Q: Which surface of the target does this nanobody cover? The target is a DUF309 domain-containing protein from unclassified Chloroflexota.

Target sequence: MSGSGRTPPRTVRQGGRLKAYRPIGEVERRAAFAAAVAAYERGDAFLAHELLEPAWMGTADEAERDLYQGLIKLAAAEVHAVRGNATGVGKNLRGALQRLERADRGGFHGGLDLPALCGAIAARLAGLEAGDEWASRPLAKPILPGR

Starting nanobody: QVQLVESGGGLVQAGGSLRLSCAASGRTISSYTMGWFRQAQGKEREFVATIFWGGGATYYTNSVKGRFTISRDDATNTVYLQMNSLKPEDTAIYYCAAVERRIYGRPVSEDGWDYWGQGTQVTVSS

Predicted starting complex, target first:
């Protein structure tokens, strides 16, 4: 019965791998979020994605988690667009839309205008469905609208 | 649930303009994506335009881009379709449609919409 007397470290699953769950406080989560928003709007979608991962892993609130995961997927869509992967753009935009809509319903917006953001994502998805070239290309001005 | 009533159709000469209205009742449309479809005699209903549930983002079928403008007024629970530079090919019954926050985003397909109006006739004479 060795080792059974202590609680094992918490883990979360990401991309089929187990990762150590490391909660961070609200102040640190807000700072990571603000930095990620700024990185995304500078066109550094990869950095935005990386900054949001600890915020996502560090929160138990469902709406807050949906906000972070939605923005992670939105940033991933831009990474795919830079790499010329239109299928990856569409998959990630659909996932982003689902998560951000849930965050909005749950009342966690992080200072963003989530309805406006979701509308922009949906318009881009309609363009992808129609085969419009602009919809699969990187955004010239990535903007996260504020409230 | 949501009831949609179109108005503003009629007979207009080619090159003219017409403004369609879609009055919604039962629920406020602020969380709804709204759209317009049309059906010409003997043809399938086709997508015209949509305005998404937030932020005023829109999408149009290619044949109406630059001529038609969809808009919404959430305070009056009404959606509009301004139709300029009308052509005989625009002759159709125009339908207003609604869906609440369509997560899976298929606005060009009529099966992506839950609520429909009865339609209003637009006839464009040459």
């Amino acid at each position: 019965m060795s080792g059974s007397g202590r609680t094992p470290p918490r883990t979360v699953r990401q991309g089929g791998r187990l990762k150590a769950y490391r909660p961070i406080g609200e102040v640190e989560r807000r700072a990571a979020f603000a930095a990620a928003v700024a990185a995304y709007e500078r066109g550094d979608a990869f950095l935005a994605h990386e900054l949001l991962e600890p915020a996502w892993m560090g929160t138990a609130d469902e709406a807050e988690r949906d906000l972070y995961q939605g923005l992670i997927k939105l940033a991933a869509a831009e990474v795919h667009a830079v790499r010329g992967n239109a299928t990856g753009v569409g998959k990630n935009l659909r996932g982003a839309l689902q998560r951000l809509e849930r965050a909005d319903r749950g009342g966690f917006h992080g200072g963003l205008d989530l309805p406006a953001l979701c509308g922009a994502i949906a318009a881009r998805l309609a363009g992808l469905e129609a085969g419009d070239e602009w919809a699969s290309r990187p955004l010239a001005k990535p903007i996260l609208p504020g409230r | 649930q949501v009831q949609l009533v179109e108005s503003g159709g009629g007979l207009v000469q080619a090159g003219g303009s017409l403004r369609l209205s879609c009055a919604a009742s039962g629920r406020t449309i602020s969380s709804y994506t709204m759209g317009w479809f049309r059906q010409a005699q003997g043809k399938e209903r086709e997508f015209v335009a949509t305005i998404f549930w937030g932020g005023g983002a829109t999408y149009y079928t290619n044949s109406v881009k630059g001529r038609f403008t969809i808009s919404r007024d959430d305070a009056t629970n009404t959606v509009y379709l301004q139709m300029n530079s009308l052509k005989p090919e625009d002759t159709a019954i125009y339908y207003c449609a609604a869906v609440e926050r369509r997560i899976y985003g298929r606005p060009v397909s009529e099966d992506g919409w839950d609520y429909w109006g009865q339609g209003t006739q637009v006839t464009v004479s040459s």

A: A mostly helical patch, numbering each chain sequentially. The binder's CDR2 loop lies along the target's P115 to G127, rich in small side chains, and reaches E101 and D132. CDR3 touches the target's Q98, D104 and A126. All structures and binding outcomes here are computed, not measured.

Q: Summarise the predicted binding consequence of W53M in the binder.

A: Reduced binding. W53, in CDR2, rests against the target's E101, P115 and C118. With methionine, no reliable pose emerges, suggesting that a flexible chain cannot stand in for the broad ring.

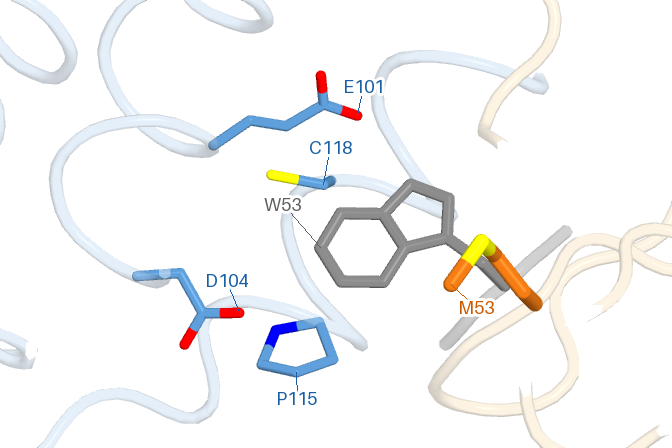
W53M beside the target's E101, P115 and C118, with the old side chain gray, the new one orange and target residues blue. Throughout, dashed lines are the polar contacts of just the one model drawn; some don't hold up in repeat predictions, and the text doesn't count them.

Q: If Y59Q and R106W were the only differences from the running best, would predicted binding remain the same?

A: No, it would decrease sharply. Y59, in CDR2, covers the target's A126 and G127 and hydrogen-bonds to D132, while R106, in CDR3, only grazes E129. The new design has no dependable pose. Losing the tyrosine may matter, but the replacements cannot be separated.

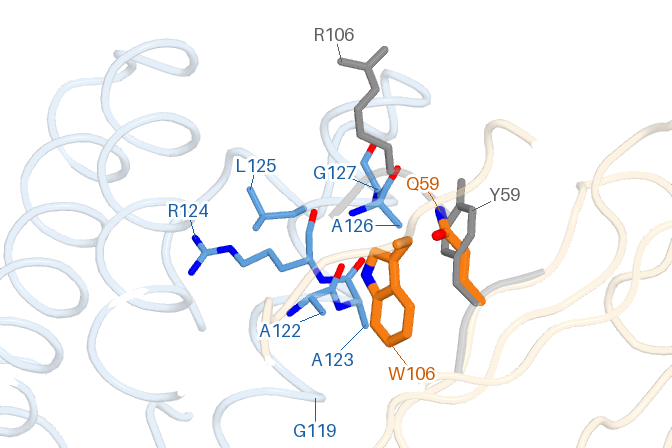
Y59Q and R106W laid onto the earlier pose, near the target's A123, A126 and G127.

Q: Tell me whether W53L is expected to leave binding better or worse than the running best.

A: Much worse, and the pose is uncertain. Leucine, like methionine, is hydrophobic, so the target's E101, P115 and C118 seem to need tryptophan's size or flat shape too.

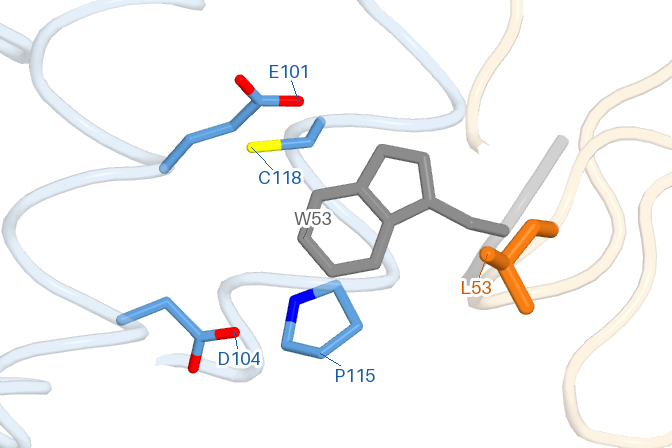
W53L near the target's E101, P115 and C118.

Q: What happens to modelled binding with V99K and P107L?

A: It likely goes up substantially, and both CDR3 replacements carry forward. Position 99 makes no lasting contact either way. P107 touches only the target's A126, whereas leucine adds L125 and a backbone hydrogen bond to E129. The binder's I103 also gains the target's L97 and A122, and V108 gains A126. Leucine offers more nonpolar reach and the backbone NH that proline lacks, a plausible explanation, though neither replacement is tested alone.

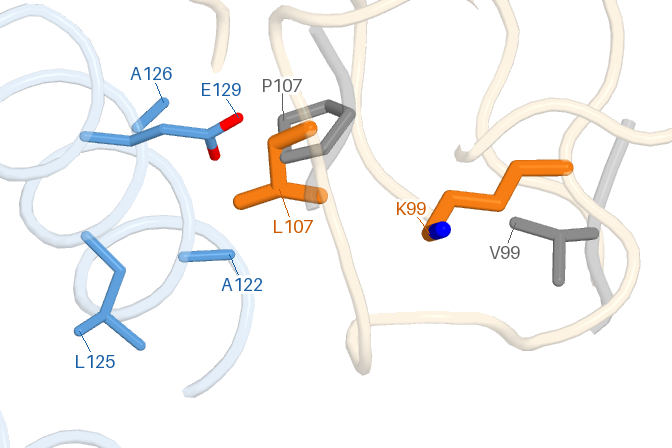
P107L and V99K, with the target's A122, L125, A126 and E129.

Q: Rate S31D as a modification to predicted binding.

A: Beneficial, most likely, and it joins the running best. Neither side chain at this CDR1 position stays in contact with the target. Elsewhere, the binder's S109 gains a backbone hydrogen bond to the target's E129, while W53 loses P115. These shifts do not clearly explain the gain.

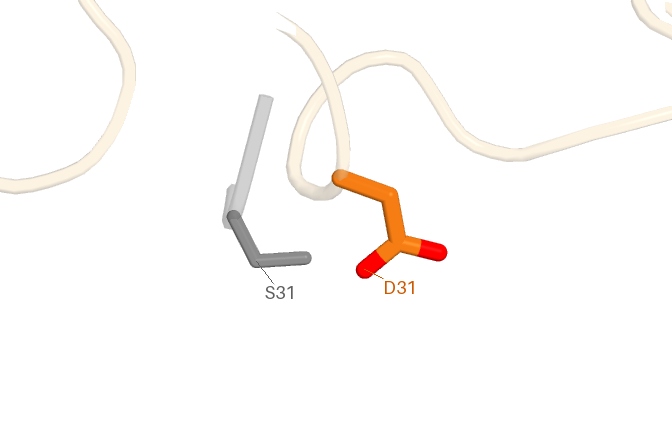
S31D, with no target residue close enough to draw.

Q: Should the design with Y59E and L107T be considered a predicted downgrade from the running best?

A: Yes, a large one, with no trustworthy pose. Glutamate removes the ring over the target's A126 and G127 and could repel D132. Threonine offers less nonpolar surface for L125 and A126. Either or both could be responsible.

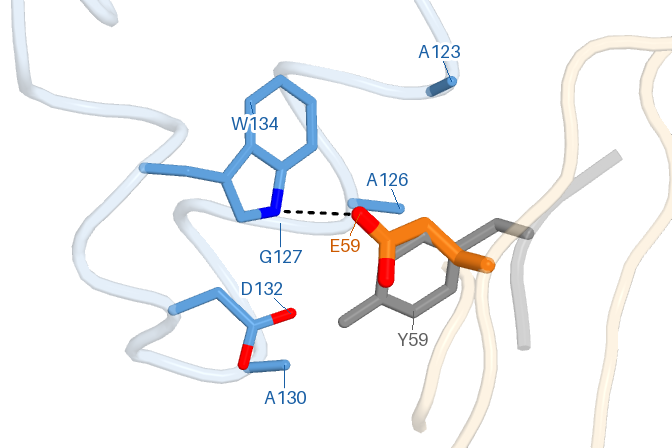
Y59E near the target's A126, G127 and D132.

Q: Summarise the expected binding consequence of G54P with T58S.

A: Greatly reduced binding. In CDR2, proline presses against the target's P115, which glycine only brushes, and serine, like threonine, hardly meets A123. The binder's W53 loses the target's E101. A stiffer loop may misplace the tryptophan, although T58S could contribute.

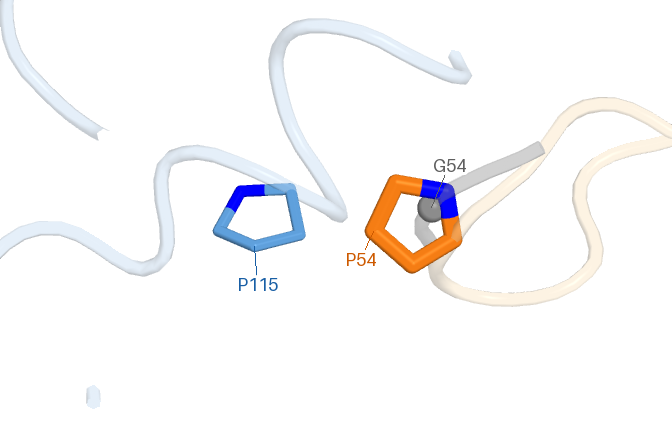
G54P beside the target's P115.

Q: If E100D were the only difference from the running best, would computed binding remain the same?

A: No, it would increase, so D100 is kept. Neither acid at this CDR3 position steadily touches the target. The binder's W53 gains the target's P115 and C118, and Y59 gains A130, while I103 loses L97 and A122, and S109 its bond to E129. The shorter side chain may act indirectly, by reshaping the loop.

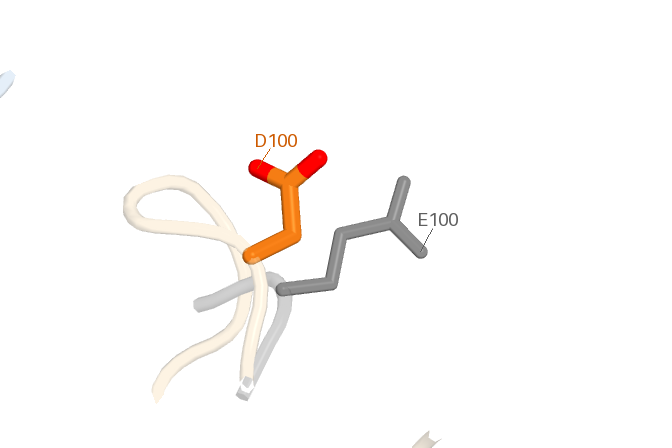
E100D, with the old binder laid onto the new pose and no target residue close enough to draw.

Q: Tell me whether T58Y leaves predicted binding better or worse.

A: Far worse. Both side chains merely skim the target's A123. The binder's Y59 gains the target's W134 and Y104 gains L97, but its R101 loses contact with E101 and a salt bridge to D104. The bulky ring may shift how the binder sits.

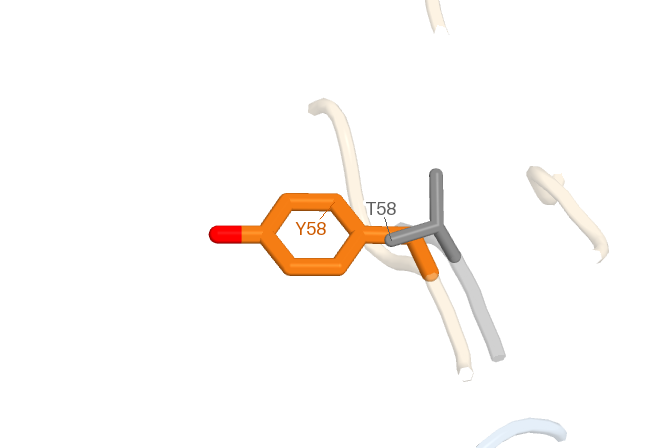
T58Y, with no target residue near enough to draw.

Q: What happens to modelled binding in the G54Y design?

A: It likely goes down steeply. Glycine lightly touches the target's P115 and G119. Tyrosine settles on P115 and C118, and the binder's W53 loses both, while Y59 loses A130. Despite some new CDR3 contacts, crowding out the tryptophan appears costly.

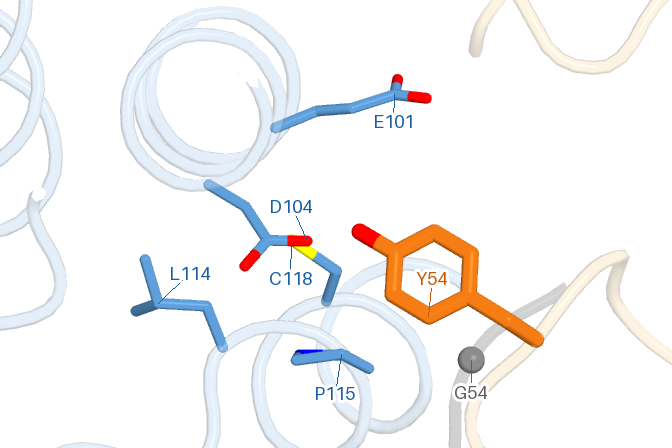
G54Y near the target's E101, P115 and C118.

Q: Rate A57D with Y104V for expected binding.

A: Very harmful, most likely. In CDR2, aspartate keeps alanine's contact with the target's G119 and adds A120, hydrogen-bonding to its backbone. In CDR3, Y104 lies against the target's Q98 and E101 and hydrogen-bonds to E101. Valine touches R94, L97 and Q98 but abandons E101. That loss, or the cost of burying an aspartate, could outweigh the new contacts.

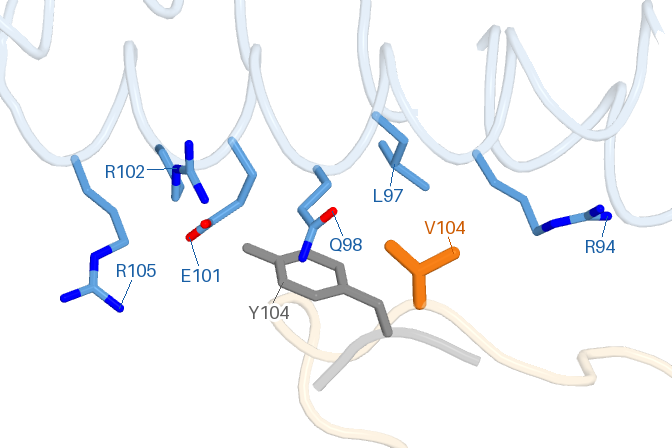
Y104V among the target's R94, L97, Q98 and E101.

Q: Is the design with G54L and G105A a predicted downgrade from the running best?

A: Yes, a downgrade. Leucine takes over the target's E101, P115 and C118, and the binder's W53 loses all three. Position 105, in CDR3, remains at the fringe of the target's E129. The displacement echoes G54Y, though the alanine's share is unknown.

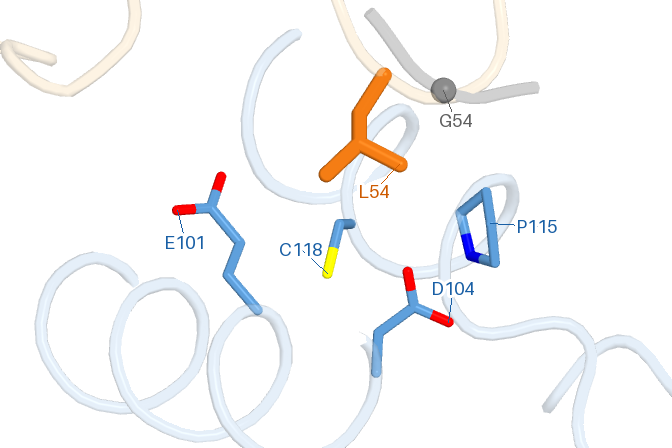
G54L near the target's E101, P115 and C118.

Q: Summarise the computed binding consequence of T58A with L107R.

A: Strongly reduced binding, without a credible pose. T58 has little contact to lose, whereas L107 now covers the target's A122, L125 and A126. A charged arginine probably suits that nonpolar patch poorly, but T58A cannot be cleared.

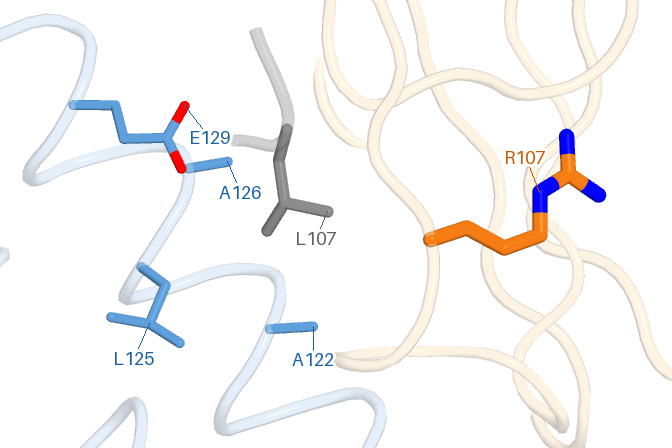
L107R laid onto the earlier pose, beside the target's A122, L125, A126 and E129.

Q: If L107I were the only difference from the running best, would predicted binding remain the same?

A: No, it would decrease. Isoleucine keeps the target's A126 and the backbone hydrogen bond to E129, but loses A122 and L125. Shape seems to matter, since leucine branches farther from the backbone and can reach across the patch.

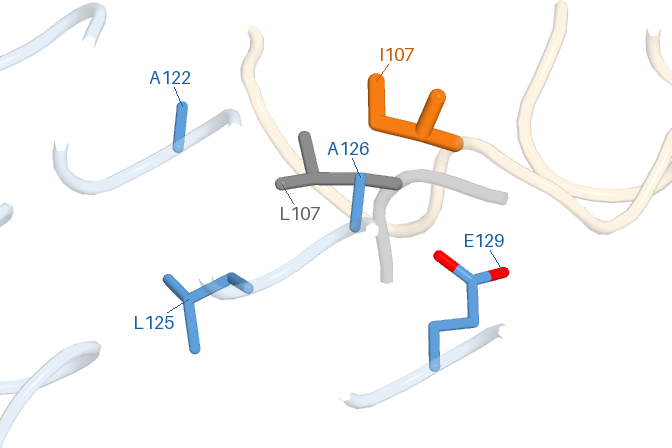
L107I beside the target's A122, L125, A126 and E129.

Q: Tell me whether W53G is expected to bind better or worse.

A: Much worse. Glycine holds none of tryptophan's contacts with the target's E101, P115 and C118. The binder's R101 also loses its salt bridges to the target's E101 and D104, so the ring may help hold this whole side of the interface in place.

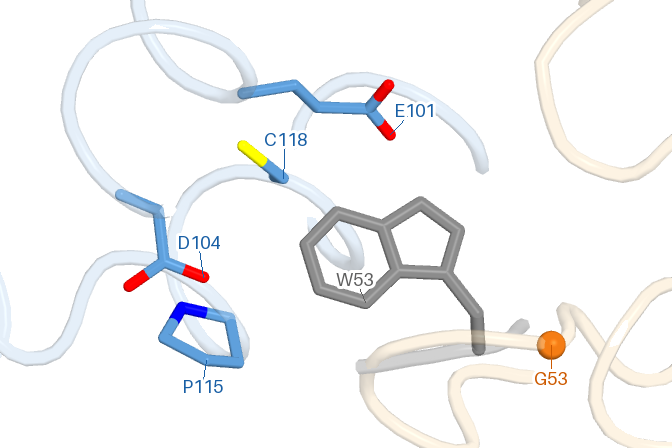
W53G near the target's E101, D104, P115 and C118.

Q: What happens to modelled binding with R106G?

A: It likely goes down markedly. Arginine scarcely meets the target's E129, and glycine gains a backbone hydrogen bond to it. Yet the binder's R101 loses contact with the target's E101 and its salt bridge to D104. Glycine may loosen CDR3, or the lost positive charge may matter.

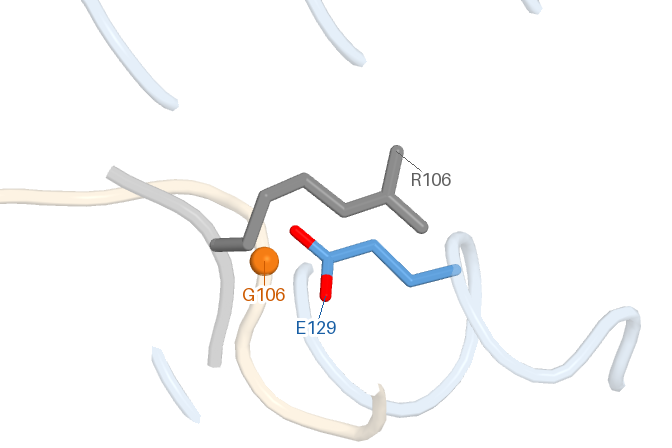
R106G beside the target's E129.

Q: Which design comes out best overall?

A: The one carrying S31D, V99K, E100D and P107L. It has a confidently modelled interface and is predicted to bind far better than the start.

Final sequence: QVQLVESGGGLVQAGGSLRLSCAASGRTISDYTMGWFRQAQGKEREFVATIFWGGGATYYTNSVKGRFTISRDDATNTVYLQMNSLKPEDTAIYYCAAKDRRIYGRLVSEDGWDYWGQGTQVTVSS

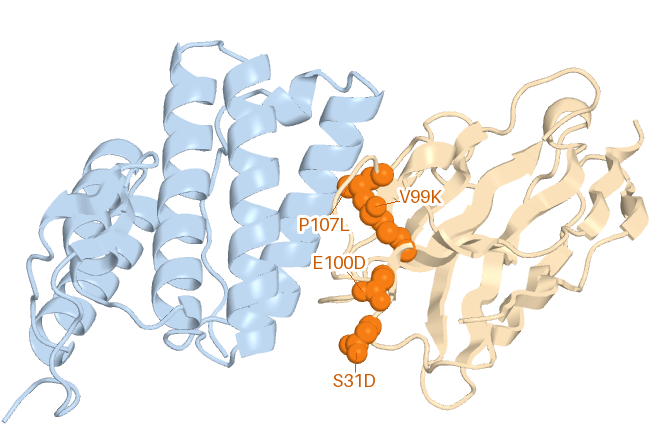
The final complex, with the target pale blue, the binder pale orange and side chains that differ from the start as orange spheres.

Q: What does this target want from a binder?

A: The predictions favor aromatic CDR2 side chains on its helical surface: W53 on the target's E101, P115 and C118, F52 on A122 and A123, and Y59 across A126, G127 and A130, hydrogen-bonding to D132. F52 is untested, and Y59 changes only alongside other replacements.

In CDR3, they favor leucine at 107 over the target's A122, L125 and A126, with backbone hydrogen bonds from L107 and V108 to E129. The binder's R101 pairs with the target's acidic E101 and D104, and its Y104 hydrogen-bonds to E101. Away from direct contact, aspartate is favored at binder positions 31 and 100.

They argue against shrinking W53, crowding it from position 54, placing a bulky ring at 58, stripping R106 of its side chain, or trading L107 even for isoleucine. New contacts tend not to pay when they displace those of W53 or R101.